Mutating a nanobody against an Enterobacterales nucleoside transporter

The nanobody covers a surface made mostly of beta strands, with some adjoining loops, where valines and phenylalanines mix with polar and charged residues. The target is a nucleoside transporter from Enterobacterales, possibly just one domain of it.

Target sequence: MKEGIYTVVFESSQQSVGEGVVVINNGRVHGGDMAFTIRGIMKRPVMELEVHYYNRDIPSVLGMEEDYWLEMSYREAGEGRYVFSGHVKGHPERMLKACAVFLTPLLK

Starting nanobody: EVQLVESGGGLVQPGGSLTLSCAASGFTVSDYLMAWYRQAPGKKRELVAYINRFDFINYMDSVKGRFTISRDNAKNSVYLQMNSLRAEDTAVYYCAKNDLGGRVPGSPRPAYWGQGTLVTVSS

The predicted pose of the binder on its target:
Amino acid sequence: MKEGIYTVVFESSQQSVGEGVVVINNGRVHGGDMAFTIRGIMKRPVMELEVHYYNRDIPSVLGMEEDYWLEMSYREAGEGRYVFSGHVKGHPERMLKACAVFLTPLLK
Amino acid sequence: EVQLVESGGGLVQPGGSLTLSCAASGFTVSDYLMAWYRQAPGKKRELVAYINRFDFINYMDSVKGRFTISRDNAKNSVYLQMNSLRAEDTAVYYCAKNDLGGRVPGSPRPAYWGQGTLVTVSS
């Protein structure tokens, strides 16, 4: 996955939609939105993302009430465009799909 | 105060076109993810289309190629151009804004939703 800053739009199996920003650097994903932070290591076939729920005033699109891990796979869907699919670890019915689109390169 | 006012619904024959409008006040539409949902009588609400602040756009599969979401920042408005309408498109259409957390809830919530505008596709 190209290093850079990405906009992310994510959809849950409950038809909730959210958005955030992530940074891809040195095989790592860092980012989040106004409710959660996200950290992980890019790997195949499945990657794990740590989700820290820091602002409990904002409901989770996945209906989660505490910190959780996502199990996600991803594929390239065009230049600078990646699709992620997965679910909450231990809750396979809580599915998430996300699209990440490249915005800008990292500083050197 | 956040307000969303939908308009442009009506009766149209199959194959026809309508443009739905969502006039927003109390916030700037270009700062948020904006979405269109629809709900037919006796059916679950469906996410139809959305546009985020970076102009990323997506559609539900059954409307791709027929519907177009757009935003006019000068008018603080969001539009849904609906072409090649079918009977299955009959529903009340709702404009929705993400909440404070960058969310558009997929379940019924009174905040950040408009009143809806009825689209009826019938011969």

All structures and binding outcomes here are predicted by computer, not measured. Residues are numbered sequentially along each chain, not by an antibody scheme.

Trial 1. What does leucine in place of Asn52, in the binder's CDR2 loop, do? Prediction: Computed binding goes down from the start. Asn52 hydrogen-bonds to target Thr7 and Glu19 and rests against Val9, whereas the mutant cannot be placed reliably. Leucine's side chain cannot form those bonds, which probably explains the drop.

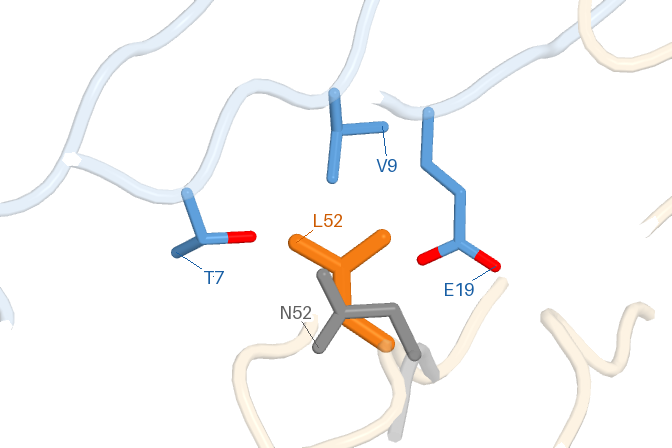
Leucine (orange) in place of Asn52 (gray), overlaid on the earlier pose, with target Thr7, Val9 and Glu19 (blue). These views use one predicted model apiece and draw its polar contacts as dashes; the text follows the consensus of the predictions, so the two can differ.

Trial 2. What about aspartate in place of Asn52? Prediction: Computed binding goes down. No dependable pose emerges. Aspartate keeps asparagine's size but lacks its hydrogen-bond donor, and its negative charge may repel target Glu19.

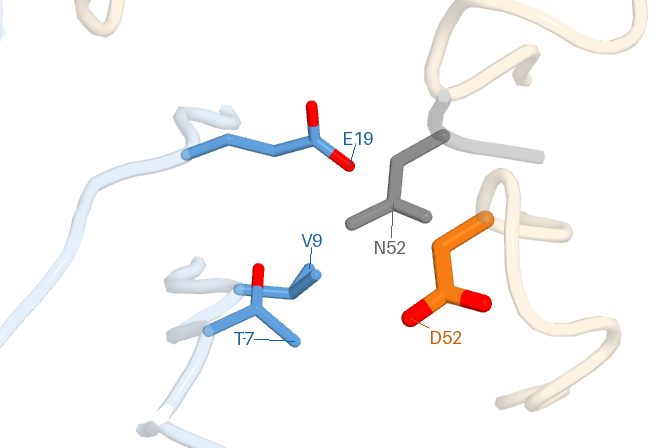
Aspartate in place of Asn52, with target Thr7, Val9 and Glu19.

Trial 3. How does tryptophan in place of Gly102, in CDR3, fare? Prediction: Computed binding stays about level, so glycine remains. Glycine shares a backbone hydrogen bond with target Glu19. In a shifted pose, tryptophan lies against target Phe10, Asp33, Phe36 and Ile38, but binder Asn98 loses its bond to Glu19 and binder Arg103 its salt bridge to Asp33. Gains and losses seem to cancel.

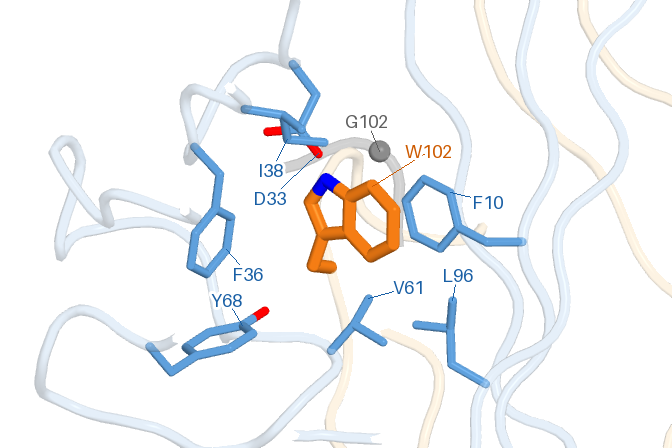
Tryptophan in place of Gly102, with the old binder overlaid on the new pose, near target Phe10, Asp33, Phe36 and Ile38.

Trial 4. What follows from methionine in place of Pro105, in CDR3? Prediction: The mutation sends computed binding down. Proline only grazes target Ser16, and the mutant's placement is uncertain, so the contacts do not explain the loss.

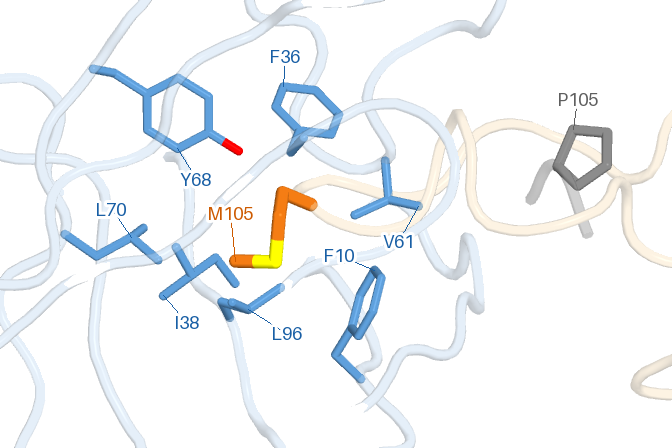
Methionine in place of Pro105, overlaid on the earlier pose, with target residues including Phe10, Phe36 and Ile38.

Trial 5. Does isoleucine in place of Leu33, in CDR1, make a difference? Prediction: Computed binding goes down. Leucine sits against target Val9, Val17 and Glu19, with a backbone hydrogen bond to Glu19; isoleucine yields no trustworthy pose. Both are hydrophobic, so branching nearer the backbone may be the problem.

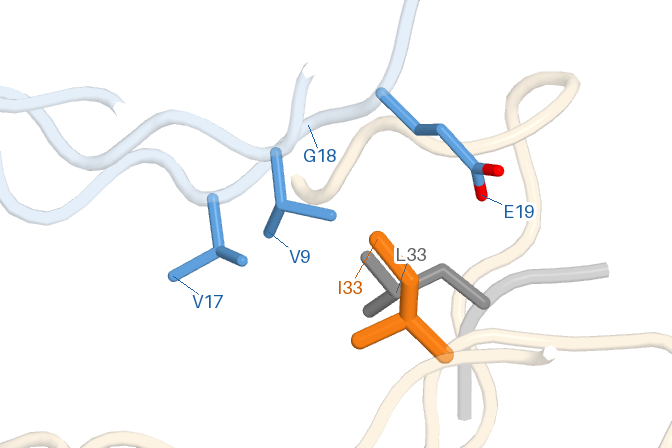
Isoleucine in place of Leu33, with target Val9, Val17, Gly18 and Glu19.

Trial 6. What happens with isoleucine in place of Tyr50, in CDR2? Prediction: Down goes computed binding. Tyrosine covers target Val9, Glu11 and Val17 and hydrogen-bonds to Glu11. The mutant has no clear placement, perhaps because isoleucine cannot span the same patch.

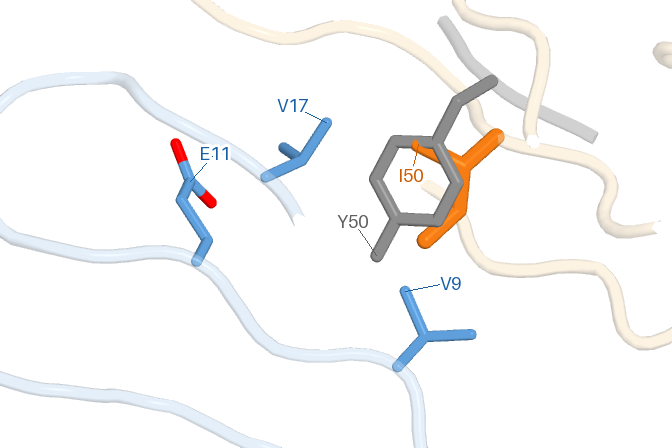
Isoleucine in place of Tyr50, with target Val9, Glu11 and Val17.

Trial 7. And methionine in place of Phe54, also in CDR2? Prediction: Computed binding goes down here too. The ring leans on target Thr7 and Leu103, while methionine leaves the pose unresolved. A flat, rigid side chain may suit this spot better than a flexible one.

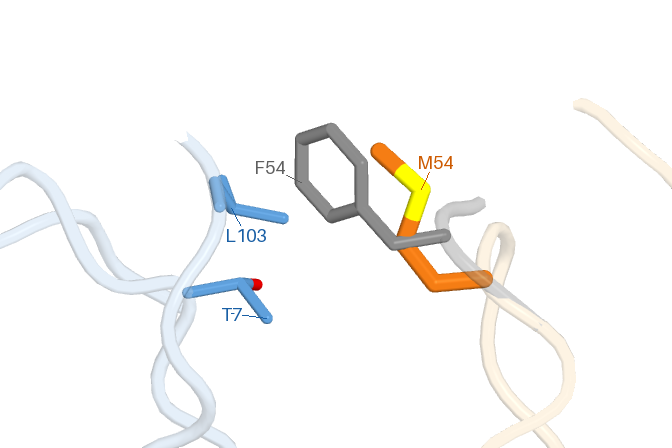
Methionine in place of Phe54, with target Thr7 and Leu103.

Trial 8. What does threonine in place of Pro105, in CDR3, do? Prediction: Computed binding goes up, making this the running best. Threonine settles against target Ser16, which proline only brushed, although binder Asn52 and Arg103 lose contact with target Val9 and Phe36, respectively. Given methionine's result, a small polar side chain seems to matter more than simply removing proline.

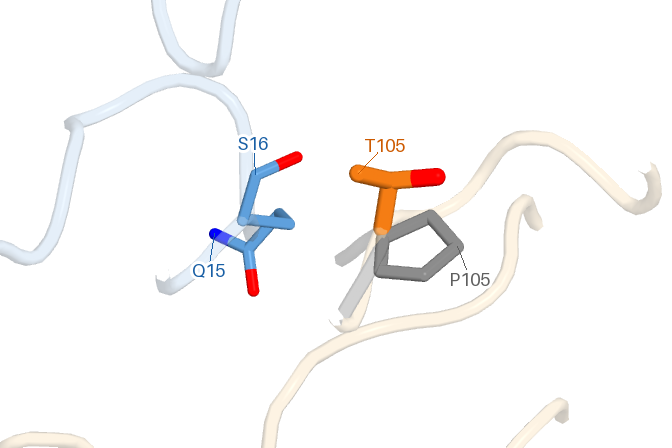
Threonine in place of Pro105, with target Gln15 and Ser16.

Trial 9. How does aspartate in place of Phe56, in CDR2, fare? Prediction: Computed binding goes far down from the running best. Phenylalanine covers target Val9, Cys99 and Val101, and the mutant finds no convincing pose. Burying a charge against this nonpolar patch is probably costly.

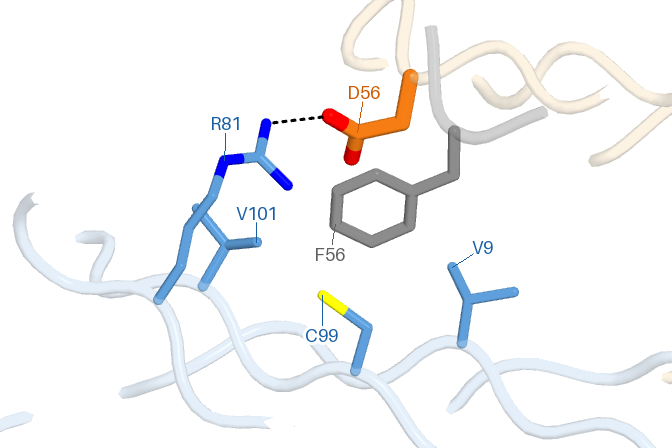
Aspartate in place of Phe56, with target Val9, Arg81, Cys99 and Val101.

Trial 10. What comes of glutamate in place of Asn52, in CDR2? Prediction: It takes computed binding sharply down. In the running best, asparagine hydrogen-bonds to target Glu19; with glutamate, the pose is uncertain. As with aspartate, repulsion between two acids is a plausible cause.

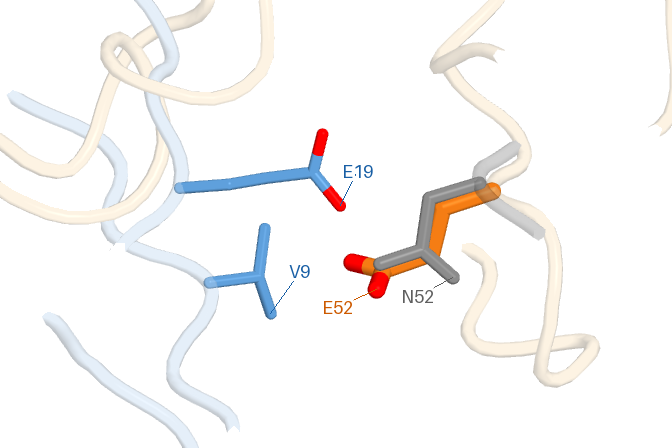
Glutamate in place of Asn52, overlaid on the earlier pose, with target Val9 and Glu19.

Trial 11. Does isoleucine in place of Val104, in CDR3, make a difference? Prediction: Computed binding goes up, and Ile104 joins Thr105 in the running best. Isoleucine keeps valine's backbone hydrogen bond to target Val17 and adds packing against it, so the extra carbon likely improves the fit. Binder Leu33 gains contact with target Gly18, and target Ser16 trades its contact with binder Thr105 for a backbone hydrogen bond with binder Gly106.

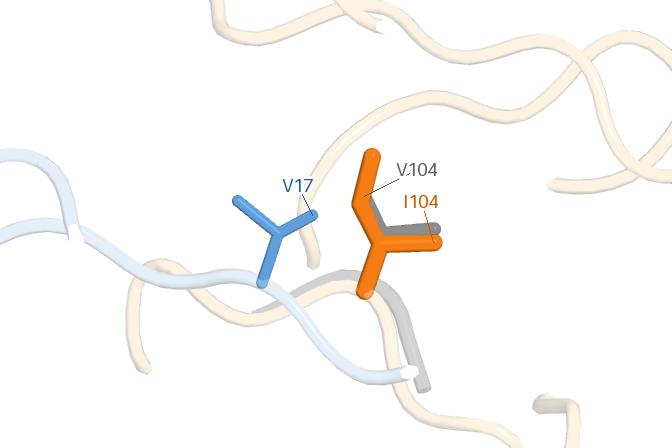
Isoleucine in place of Val104, with target Val17.

Trial 12. What happens with leucine in place of Phe56, in CDR2? Prediction: Up goes computed binding, and Leu56 is carried forward too. Phenylalanine at this stage touches target Val9 and Cys99; leucine also reaches Thr7, Val8, Ala100 and Val101, suggesting a closer fit to the strands. Binder Leu33 and Asn52 regain contact with target Val9, and Asn52 its bond to target Thr7. In exchange, binder Tyr50 lets go of target Glu11, and Leu33 stops packing against target Glu19.

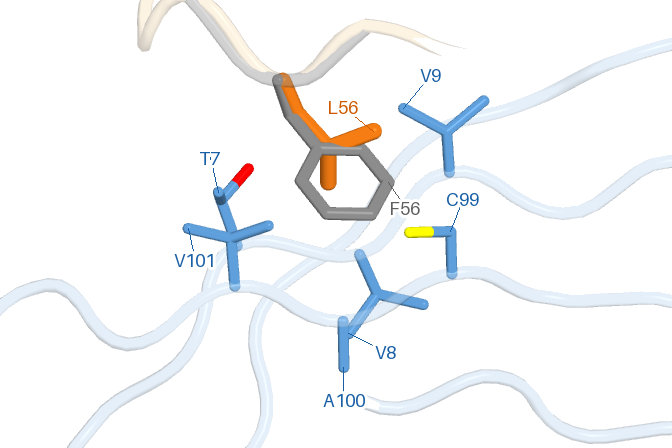
Leucine in place of Phe56, with the old binder overlaid on the new pose, near target Thr7, Val8, Val9, Cys99, Ala100 and Val101.

Trial 13. What about tyrosine in place of Asn58, in CDR2? Prediction: Computed binding goes down. Asparagine hydrogen-bonds to target Arg81, whereas tyrosine merely skims target Glu11 and Lys97. Among other changes, binder Asn52 loses its bond to target Glu19. The lost bonds probably outweigh binder Tyr50's added contact with target Val17.

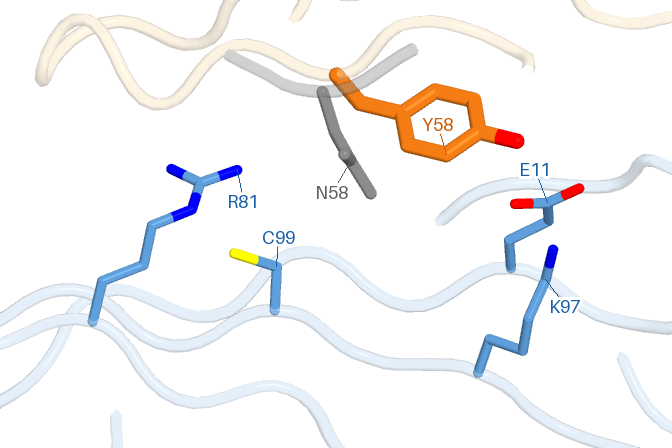
Tyrosine in place of Asn58, with target Glu11, Arg81, Lys97 and Cys99.

Trial 14. How does arginine in place of Ile104, in CDR3, fare? Prediction: Computed binding goes a long way down. Isoleucine holds target Val17 through both packing and a backbone bond; arginine, in a shifted pose, makes only glancing contact with target Arg56. Binder Arg53 also loses a salt bridge to target Glu19. A long, charged side chain appears to upset the backbone pairing.

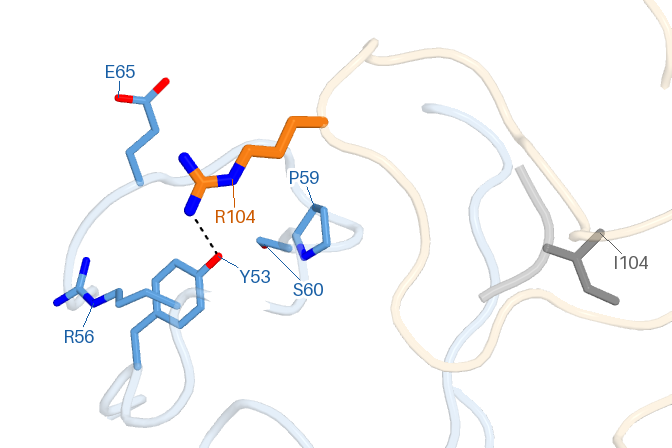
Arginine in place of Ile104, with the old binder overlaid on the new pose, near target Tyr53, Arg56, Pro59, Ser60 and Glu65.

Trial 15. What follows from asparagine in place of Arg103, in CDR3? Prediction: This brings computed binding down. Arginine forms a salt bridge with target Asp33, bonds to the backbone of target Pro59 and lies along target Phe10 and Ile58. Asparagine scarcely reaches target Gly18, Glu19 and Asp33, probably lacking the needed length and charge. The pose moves, and binder Ile104's new contacts do not compensate.

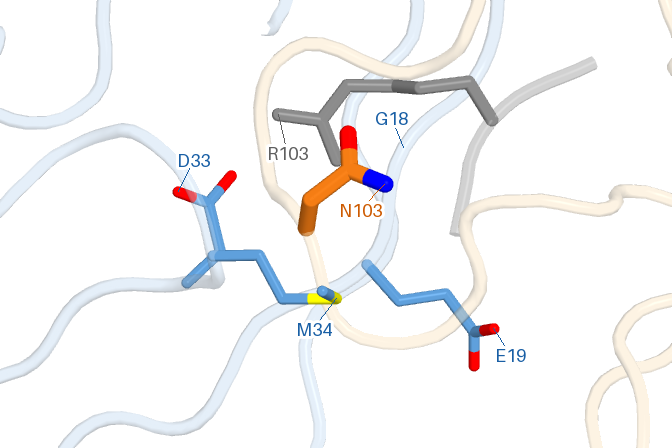
Asparagine in place of Arg103, with the old binder overlaid on the new pose, near target Gly18, Glu19, Asp33 and Met34.

Trial 16. What does leucine in place of Asn52 do in the present running best? Prediction: Computed binding goes steeply down. This CDR2 asparagine again bonds to target Thr7 and Glu19 and touches Val9, and leucine again gives no reliable pose. The gains elsewhere apparently cannot replace those polar contacts.

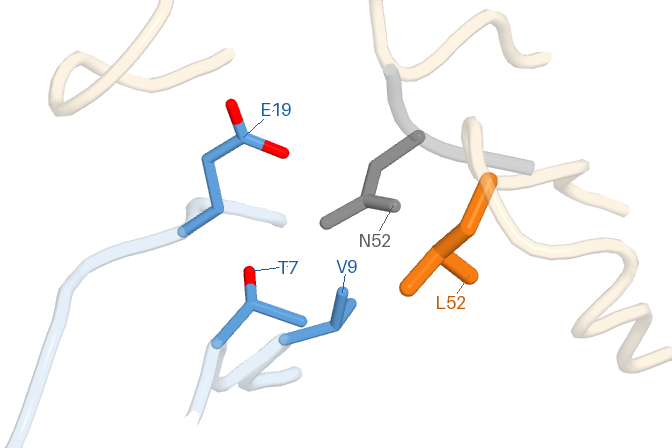
Leucine in place of Asn52, with target Thr7, Val9 and Glu19.

The overall best is the design from trial 12, carrying Leu56, Ile104 and Thr105. Its computed binding is far above that of the start, and its interface is predicted with confidence.

Final nanobody: EVQLVESGGGLVQPGGSLTLSCAASGFTVSDYLMAWYRQAPGKKRELVAYINRFDLINYMDSVKGRFTISRDNAKNSVYLQMNSLRAEDTAVYYCAKNDLGGRITGSPRPAYWGQGTLVTVSS

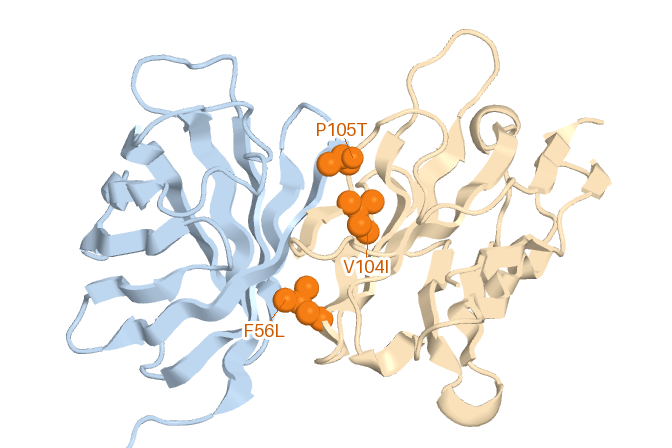
The final complex, with the target pale blue, the binder pale orange and the side chains that differ from the start as orange spheres.

What does this target want from a binder? The predictions favor well-fitted hydrophobic side chains on its strands: binder Leu56 on the patch around target Val9, Cys99 and Val101, and binder Ile104 against target Val17, with their backbones paired. Shape seems to count, since binder Leu33, Tyr50 and Phe54 each outperform the hydrophobic replacement tried.

Around that packing, the predictions favor specific polar partners: binder Asn52 for target Thr7 and Glu19, binder Asn58 for target Arg81, and binder Arg103 for target Asp33. At binder position 105 they prefer threonine to proline or methionine, although its packing against target Ser16 does not persist.

On the binder, they disfavor acids or leucine at 52, aspartate at 56, tyrosine at 58, a short neutral amide at 103 and arginine at 104. Added bulk alone, as with tryptophan at 102, brings no predicted gain.